Scientist: The target is a bacterial ASCH domain-containing protein: MTKAEIIALAERCEGADLKALSIKQPYPHHIFHDGKDVENRDWPTKGRGWFIVHAGVSKTELADSQMELPRGGIVGMARIVDCVTEMESHWFFGRYGFVLRDAFPVPLIPCRGQLGFFAPPQEALDALASALRAIAEGMEE

The starting design is an 83-residue minibinder: LSFPEVFRYADDPEAAAELMRQLVAENRDDPGFLATLRRRLRLSRIAYSKHPNMPEMRAFARKMIRYYEIGIAEYERLQAAAQ

The predicted pose of the binder on its target:
């Protein structure tokens, strides 16, 4: 990703032009760090492009070594490029798979999750925009 | 009937096995369906073996391996019976 692309995402946060999806840990961690390229759902989406990855509060799928993973808020972003019913990925088990690209983490921004795609409160979106601008500031042109 | 409907009952092995057999029967004349079962089985085995430190994923992958094996055996049984 380029600096300009990250700044554009920050502007979309400030303008409330992004939706979030709540995902149980450890799957956001695997999306960011282990090459998990699909989100499994029982429902399809026509939505494409960037979305906010929210980590739900649930601990039910965590090993003891994973209890420090961030939960209960925004933890990063990813981009949906397709919605499929079959995929060559060992991460795909669902009826539908939202195919993911360009996922990156951000420091936890606490906020409540909701079912499906949801609009985070503007305070959380502004905090995410600030984190994105800080990331962009650290990048070389 | 779909794969996610079978997996909704992954903790009830008799219900899940019966739903897998129904799914196979609905697709018995589709040779692409057997390729799909084999692909999902192979990927479930990779998920199980590649991630030894993910106990919940490994438990789920192990169940999926079992149900895909049942599905492949049923598909092959129905093909043999049709010959």
């Amino acid at each position: 990703m380029t600096k300009a692309e990250i700044i554009a995402l920050a502007e979309r946060c400030e303008g409330a032009d992004l939706k979030a999806l709540s995902i149980k840990q450890p799957y956001p961690h695997h999306i960011f760090h282990d090459g998990k390229d699909v989100e499994n759902r029982d429902w399809p989406t026509k939505g494409r492009g960037w979305f906010i990855v929210h980590a739900g509060v649930s601990k039910t799928e965590l090993a003891d070594s994973q209890m420090e993973l961030p939960r209960g808020g925004i933890v990063g972003m990813a981009r949906i490029v397709d919605c499929v019913t079959e995929m060559e990925s060992h991460w795909f088990f669902g009826r539908y798979g939202f195919v993911l690209r360009d996922a990156f983490p951000v420091p936890l921004i606490p906020c409540r999750g909701q079912l499906g795609f949801f609009a985070p409160p503007q305070e959380a979106l502004d905090a995410l925009a600030s984190a994105l601008r800080a990331i962009a500031e650290g990048m070389e042109e | 009937l779909s794969f996610p409907e079978v997996f909704r009952y992954a903790d009830d092995p008799e219900a899940a096995a019966e739903l897998m057999r129904q799914l196979v029967a609905e697709n018995r004349d589709d040779p692409g369906f057997l390729a799909t079962l084999r692909r999902r089985l192979r990927l479930s085995r990779i998920a199980y073996s590649k991630h030894p430190n993910m106990p919940e994923m490994r438990a789920f992958a192990r169940k999926m391996i079992r149900y895909y094996e049942i599905g492949i055996a049923e598909y092959e049984r129905l093909q043999a019976a049709a010959q």

How does it sit?

Colleague: All structures and binding effects here come from computation rather than measurement. On binder helix 3, Arg39 and Arg40 form salt bridges with target Glu86, and Arg42 with target Glu88. Binder Leu43, Ile46 and Ala47 gather around target His90. Further along, binder His51, Met54 and Met57 cover target Trp91, while binder Phe60 and Met64 meet target Phe93.

Scientist: What happens with the binder edits R40F, R42Y and M54T?

Colleague: This candidate is predicted to bind worse. It gives up salt bridges to target Glu86 and Glu88 and shortens a side chain resting on target His30 and Trp91. Any of these could matter, but no reliable pose emerges to show new contacts.

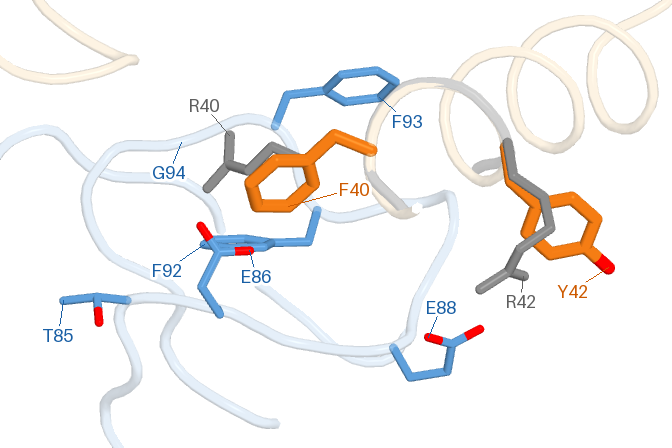
R40F and R42Y are overlaid on the earlier pose, with old side chains gray, new ones orange, and target residues, including Glu86 and Glu88, blue. Dashes in these pictures mark polar contacts in a single prediction; the text counts only contacts that most of the models share.

Scientist: What about F7N, P55R and E56R?

Colleague: Predicted affinity increases greatly, making this the best design so far. The replaced residues only grazed the target. Now binder Arg55 hydrogen-bonds to the backbone of target Thr60 and, through its own backbone, to target Glu61. Binder Arg56 lies against target Phe93, while binder Asn7 has no lasting contact. Removing a negative charge near target Glu61 may help, though the pose also shifts and no edit is isolated. All three carry forward.

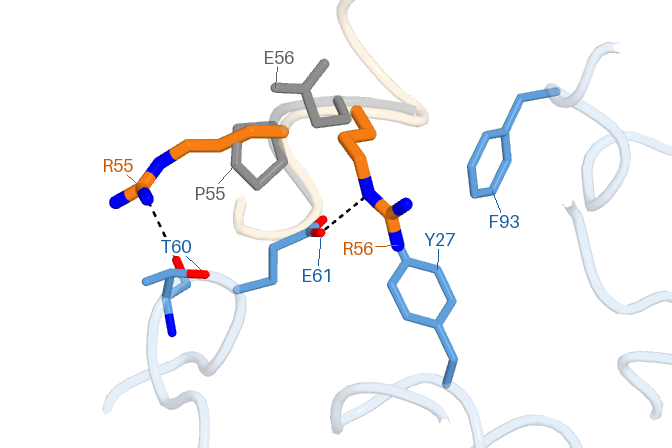
E56R and P55R appear near target Thr60, Glu61 and Phe93, with the old binder overlaid on the new pose.

Scientist: From there, what do R55S, R56V and F60S do?

Colleague: They are computed to be strongly unfavorable, and the binder's placement becomes uncertain. Binder Arg56 and Phe60 both leaned on target Phe93, so smaller side chains probably leave that ring less covered. Serine may also miss the target Thr60 backbone that arginine reached.

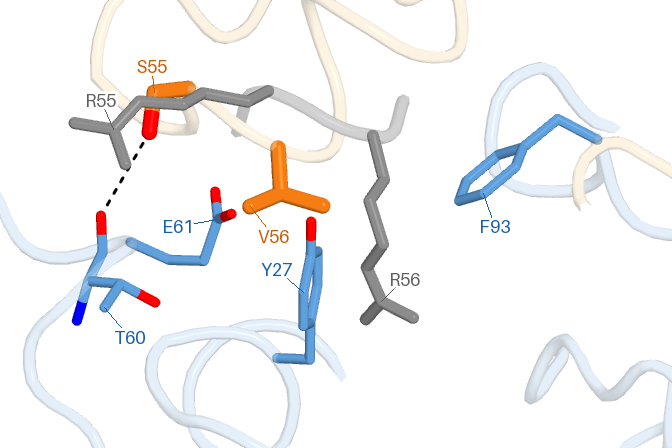
R56V and R55S are shown with target Thr60, Glu61 and Phe93.

Scientist: And R39E with M57F?

Colleague: That pair is predicted to impair binding severely, with no dependable pose. Binder Arg39 paired with target Glu88, which glutamate would likely repel. Binder Met57 fitted against target Trp91 and Phe93, where a rigid ring may adapt less well than flexible methionine.

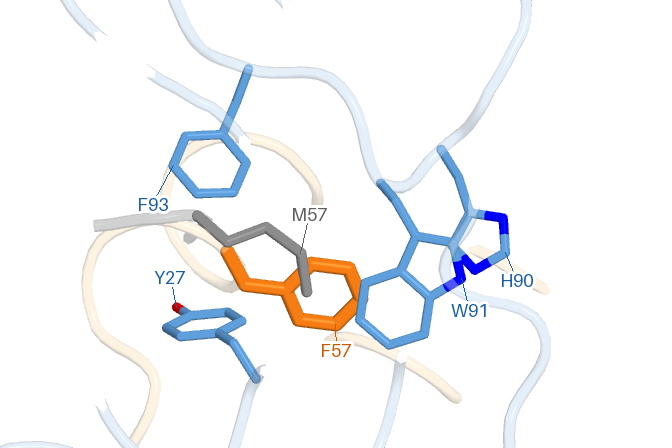
M57F is shown beside target Tyr27, Trp91 and Phe93.

Scientist: How do A47V, N53R and R55H fare?

Colleague: Predicted affinity decreases sharply, and the new contacts are unclear. Valine may crowd target His90, which alanine touched. Arginine may not fit where binder Asn53 hydrogen-bonded to target Gln66 and the Glu61 backbone. Histidine's share cannot be separated out here.

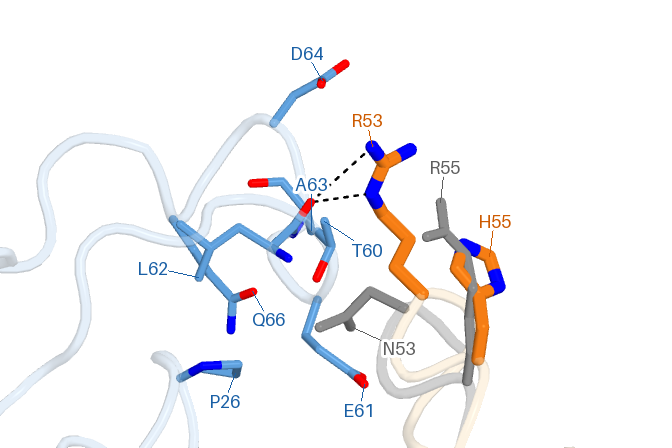
N53R and R55H appear with target Thr60, Glu61 and Gln66.

Scientist: What comes of L43Q, M54F and R55K?

Colleague: They are predicted to destabilize the complex greatly, leaving no trustworthy pose. Binder Leu43 rested on target Glu88, and binder Met54 nestled among target Pro26, Tyr27, His30 and Trp91. Polar glutamine and bulky phenylalanine may disturb that packing. Lysine keeps arginine's charge, but perhaps not its bond to target Thr60.

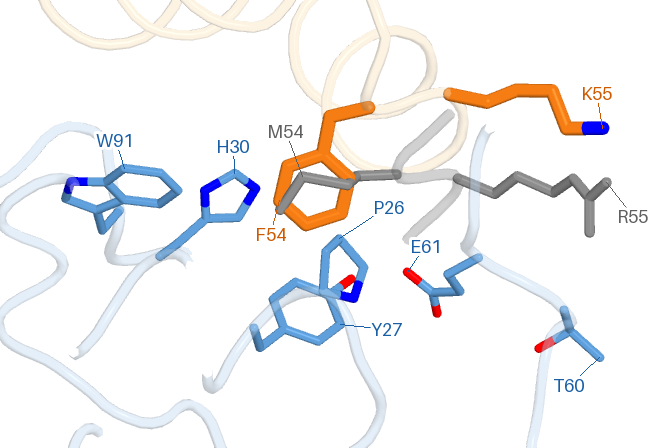
M54F and R55K are drawn with target His30, Thr60, Glu61 and Trp91.

Scientist: Suppose L43Q comes with M54A instead?

Colleague: This candidate is also predicted to bind far worse, with its position unresolved. Alanine probably underfills the space that binder Met54 occupied. However, both candidates share L43Q, so position 54 cannot take the blame alone.

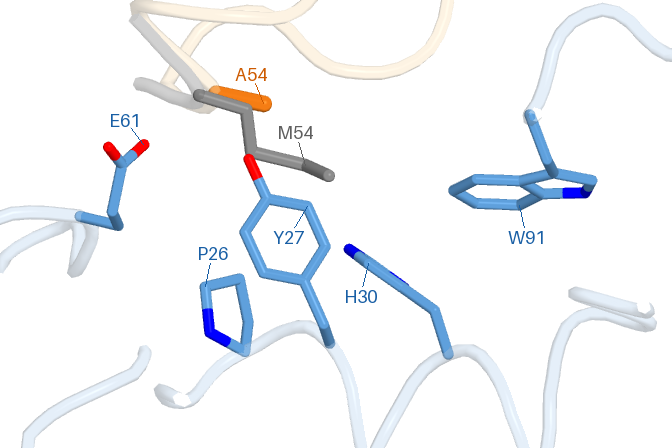
M54A is shown among target Pro26, Tyr27, His30 and Trp91.

Scientist: What about R40K, M54E and F60L?

Colleague: The combination is computed to be unfavorable. In a shifted pose, binder Lys40 bridges to target Glu86, whereas arginine also reached Glu88. Binder Glu54 hydrogen-bonds to target His30 and Gln66 but loses methionine's packing against target Pro26, Tyr27 and Trp91. Binder Leu60 still meets target Phe93. The new polar bonds may not repay the lost nonpolar contact.

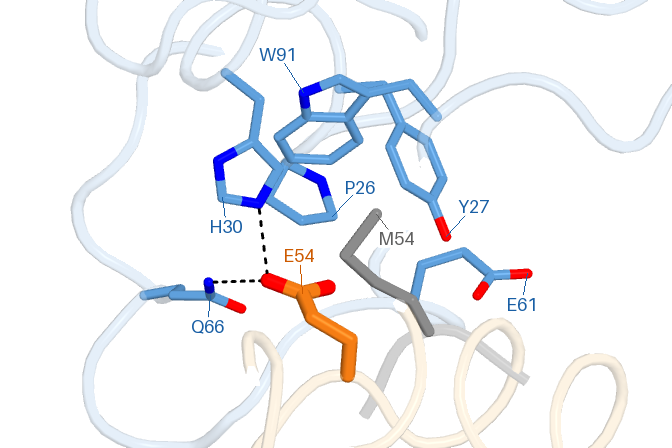
M54E appears with target His30, Gln66 and Trp91.

Scientist: And N53G with R55H?

Colleague: These are predicted to improve binding, and both carry forward into the best design so far. Binder Gly53 gives up asparagine's hydrogen bonds, but neighboring Pro52 gains a backbone bond to target Gln66. Binder His55 loses the bond to target Thr60, yet keeps its backbone bond to target Glu61 and rests against that residue. Glycine's flexibility may let the loop settle. Since R55H also appeared alongside A47V and N53R, the accompanying edits seem to matter.

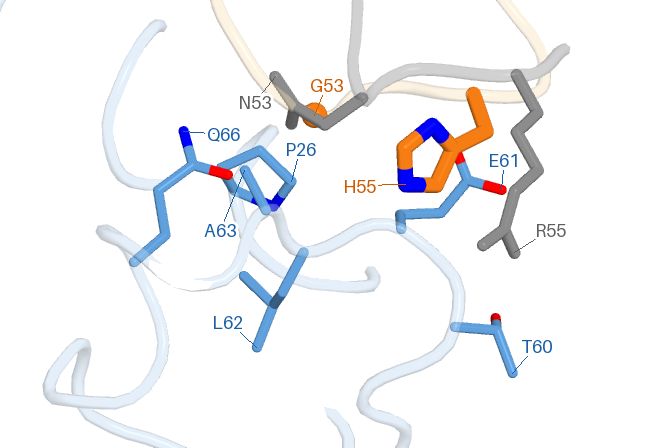
N53G and R55H are shown near target Thr60, Glu61 and Gln66.

Scientist: What do R40A and I46R do to that design?

Colleague: Predicted affinity decreases steeply, and no clear pose remains. Alanine cannot make binder Arg40's salt bridges to target Glu86 and Glu88. Binder Ile46 offered target His90 a compact nonpolar surface, which a long, charged arginine may not supply.

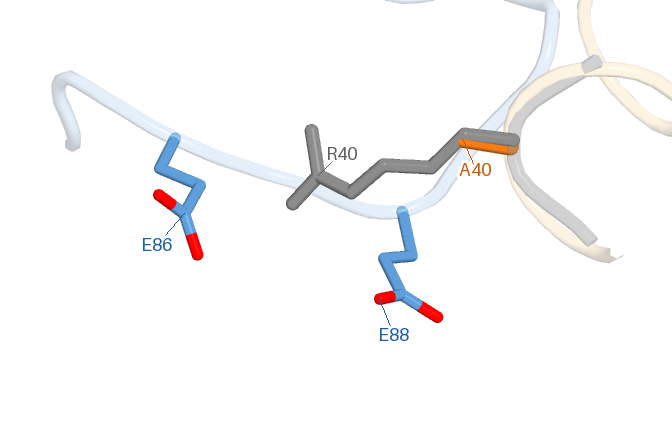
R40A is overlaid on the earlier pose beside target Glu86 and Glu88.

Scientist: How about L43K and P52A?

Colleague: They are computed to be highly unfavorable, with the placement in doubt. Binder Leu43 lay across target Glu88, Ser89 and His90, a patch that may prefer leucine's shape to a complementary charge. Replacing binder Pro52 could also loosen the loop where it met target Gln66.

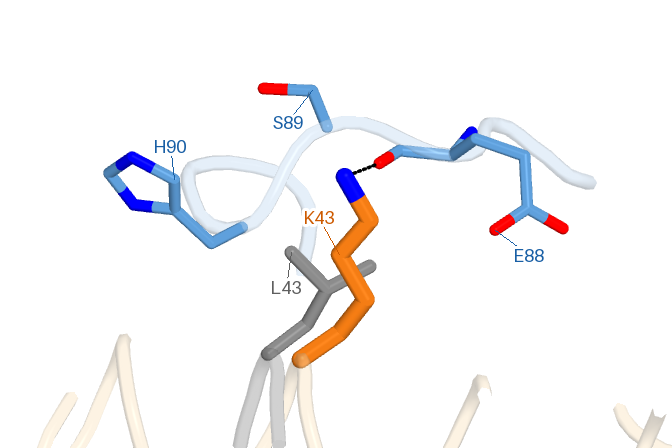
L43K is drawn with target Glu88, Ser89 and His90.

Scientist: What happens with R39E, H51S and M57V?

Colleague: The candidate is predicted to bind much worse, and it sits differently. Binder Glu39 contacts target His30, whereas arginine paired with target Glu88. Binder Ser51 loses histidine's contacts with target His30 and Trp91. Binder Val57 meets target Phe92 instead of Tyr27, Trp91 and Phe93. Reversing a charge while shrinking these side chains probably undermines the earlier arrangement.

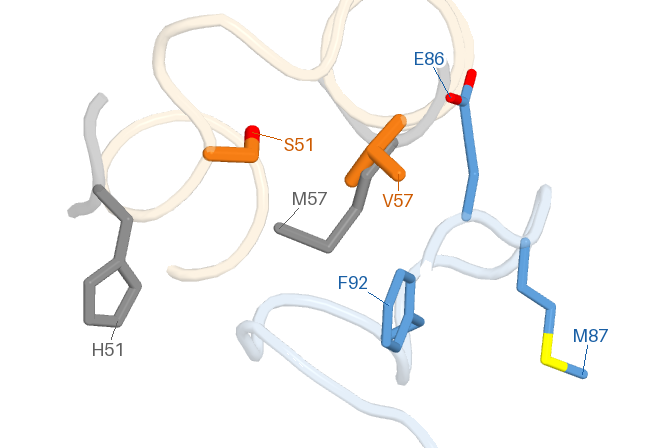
M57V and H51S appear with target Glu86, Met87 and Phe92, with the old binder overlaid on the new pose.

Scientist: And M57V with H55F?

Colleague: That pair is predicted to destabilize the complex markedly, without a convincing pose. Short, branched valine probably cannot span target Tyr27, Trp91 and Phe93 as methionine did. Phenylalanine may also suit target Glu61 less well than polar histidine.

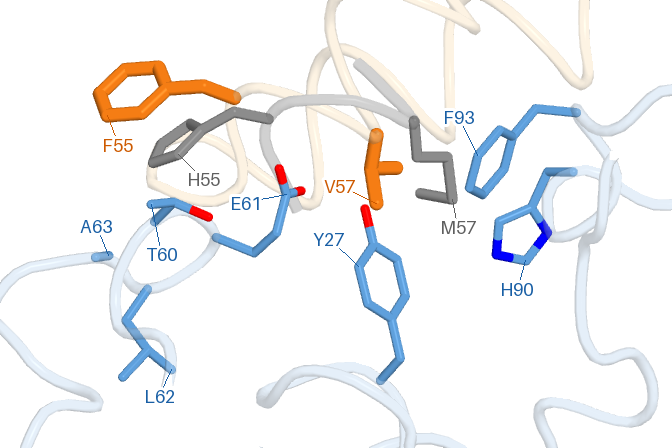
M57V and H55F are overlaid on the earlier pose near target Tyr27, Glu61 and Phe93.

Scientist: What about P4G and R56L?

Colleague: Predicted affinity increases, so both edits join the best design so far. Binder Leu56 keeps arginine's backbone bond and packing with target Glu61 and also reaches target Phe93, a natural partner for a nonpolar side chain. Binder Gly4 largely gives up proline's contact with target Glu86, but binder Phe3 takes it up, and binder Asn7 hydrogen-bonds to the target Thr85 backbone. Either edit could be responsible, and some loop contacts are lost, including binder Pro52's bond to target Gln66.

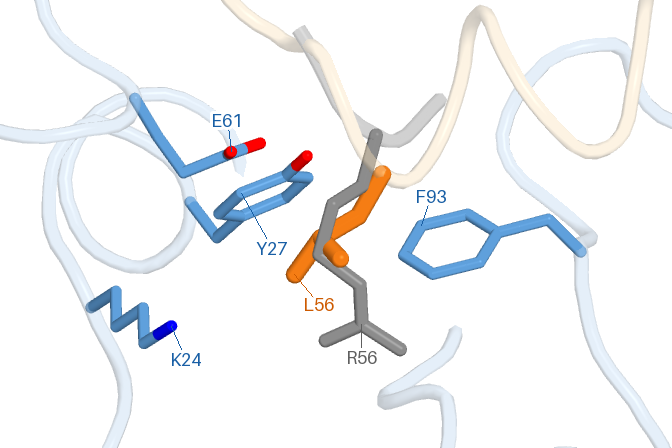
R56L is shown with target Lys24, Tyr27, Glu61 and Phe93.

Scientist: How do R8D, R39A and R40A fare?

Colleague: They are predicted to impair binding greatly, leaving the pose uncertain. R8D could relieve repulsion from target Arg95, but the alanines remove salt bridges to target Glu86 and Glu88, which probably matter more.

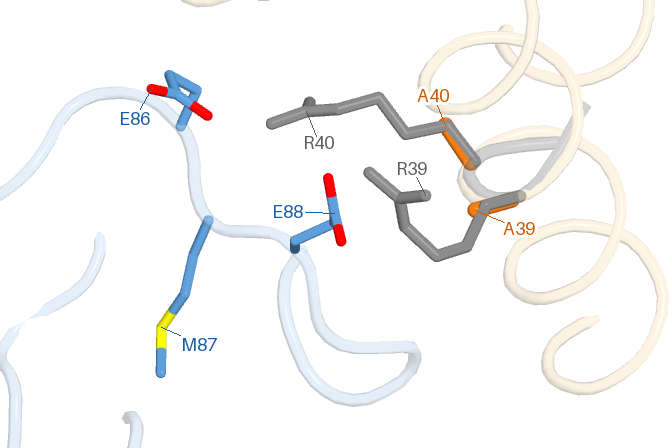
R40A and R39A are overlaid on the earlier pose beside target Glu86, Met87 and Glu88.

Scientist: And R40P with K50M?

Colleague: This candidate is predicted to bind far worse and cannot be placed reliably. Proline removes binder Arg40's bridges to target Glu86 and Glu88 and may distort helix 3. Binder Lys50 only brushed target His90, so the contacts say little about that edit.

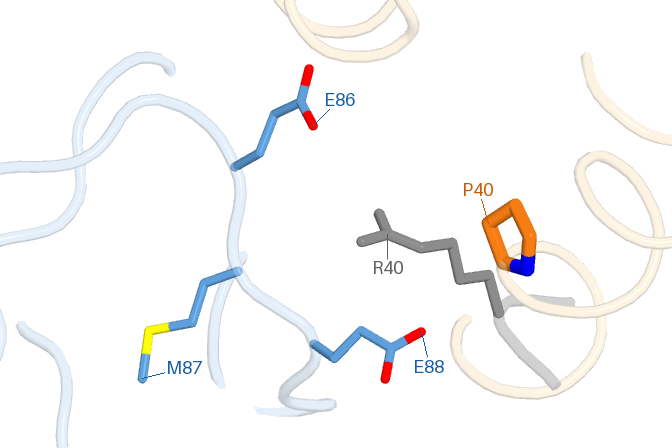
R40P is drawn with target Glu86, Met87 and Glu88.

Scientist: Which design ranks highest overall?

Colleague: The one carrying P4G, F7N, N53G, P55H and E56L relative to the start. It is predicted to bind far better than the starting design, with a confidently modelled interface.

Its sequence is: LSFGEVNRYADDPEAAAELMRQLVAENRDDPGFLATLRRRLRLSRIAYSKHPGMHLMRAFARKMIRYYEIGIAEYERLQAAAQ

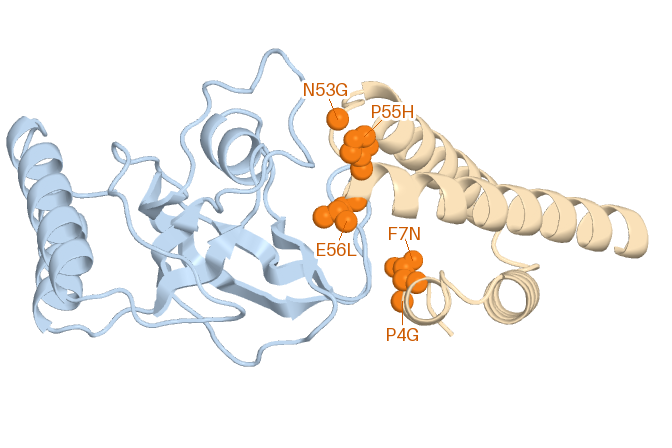
The whole final complex shows the target in pale blue and the binder in pale orange, with side chains that differ from the start as orange spheres.

Scientist: So what does this target want from a binder?

Colleague: The predictions favor arginines at binder positions 39 and 40, facing the target's acidic Glu86 and Glu88, with nonpolar binder Leu43, Ile46 and Ala47 around target His90. They favor flexible methionines at binder positions 54 and 57 against the target's Tyr27, His30, Trp91 and Phe93, flanked by the rings of binder His51 and Phe60. Near target Glu61, the preferred binder combination is Gly53, His55 and Leu56, offering a pliable loop, backbone hydrogen bonds and nonpolar cover for target Phe93.

Because the edits come in groups, individual preferences remain inferences. Still, the predictions argue against removing or reversing those arginines' charges, putting proline in helix 3, making binder positions 43 or 46 polar, or trading the methionines for short, charged or rigid side chains.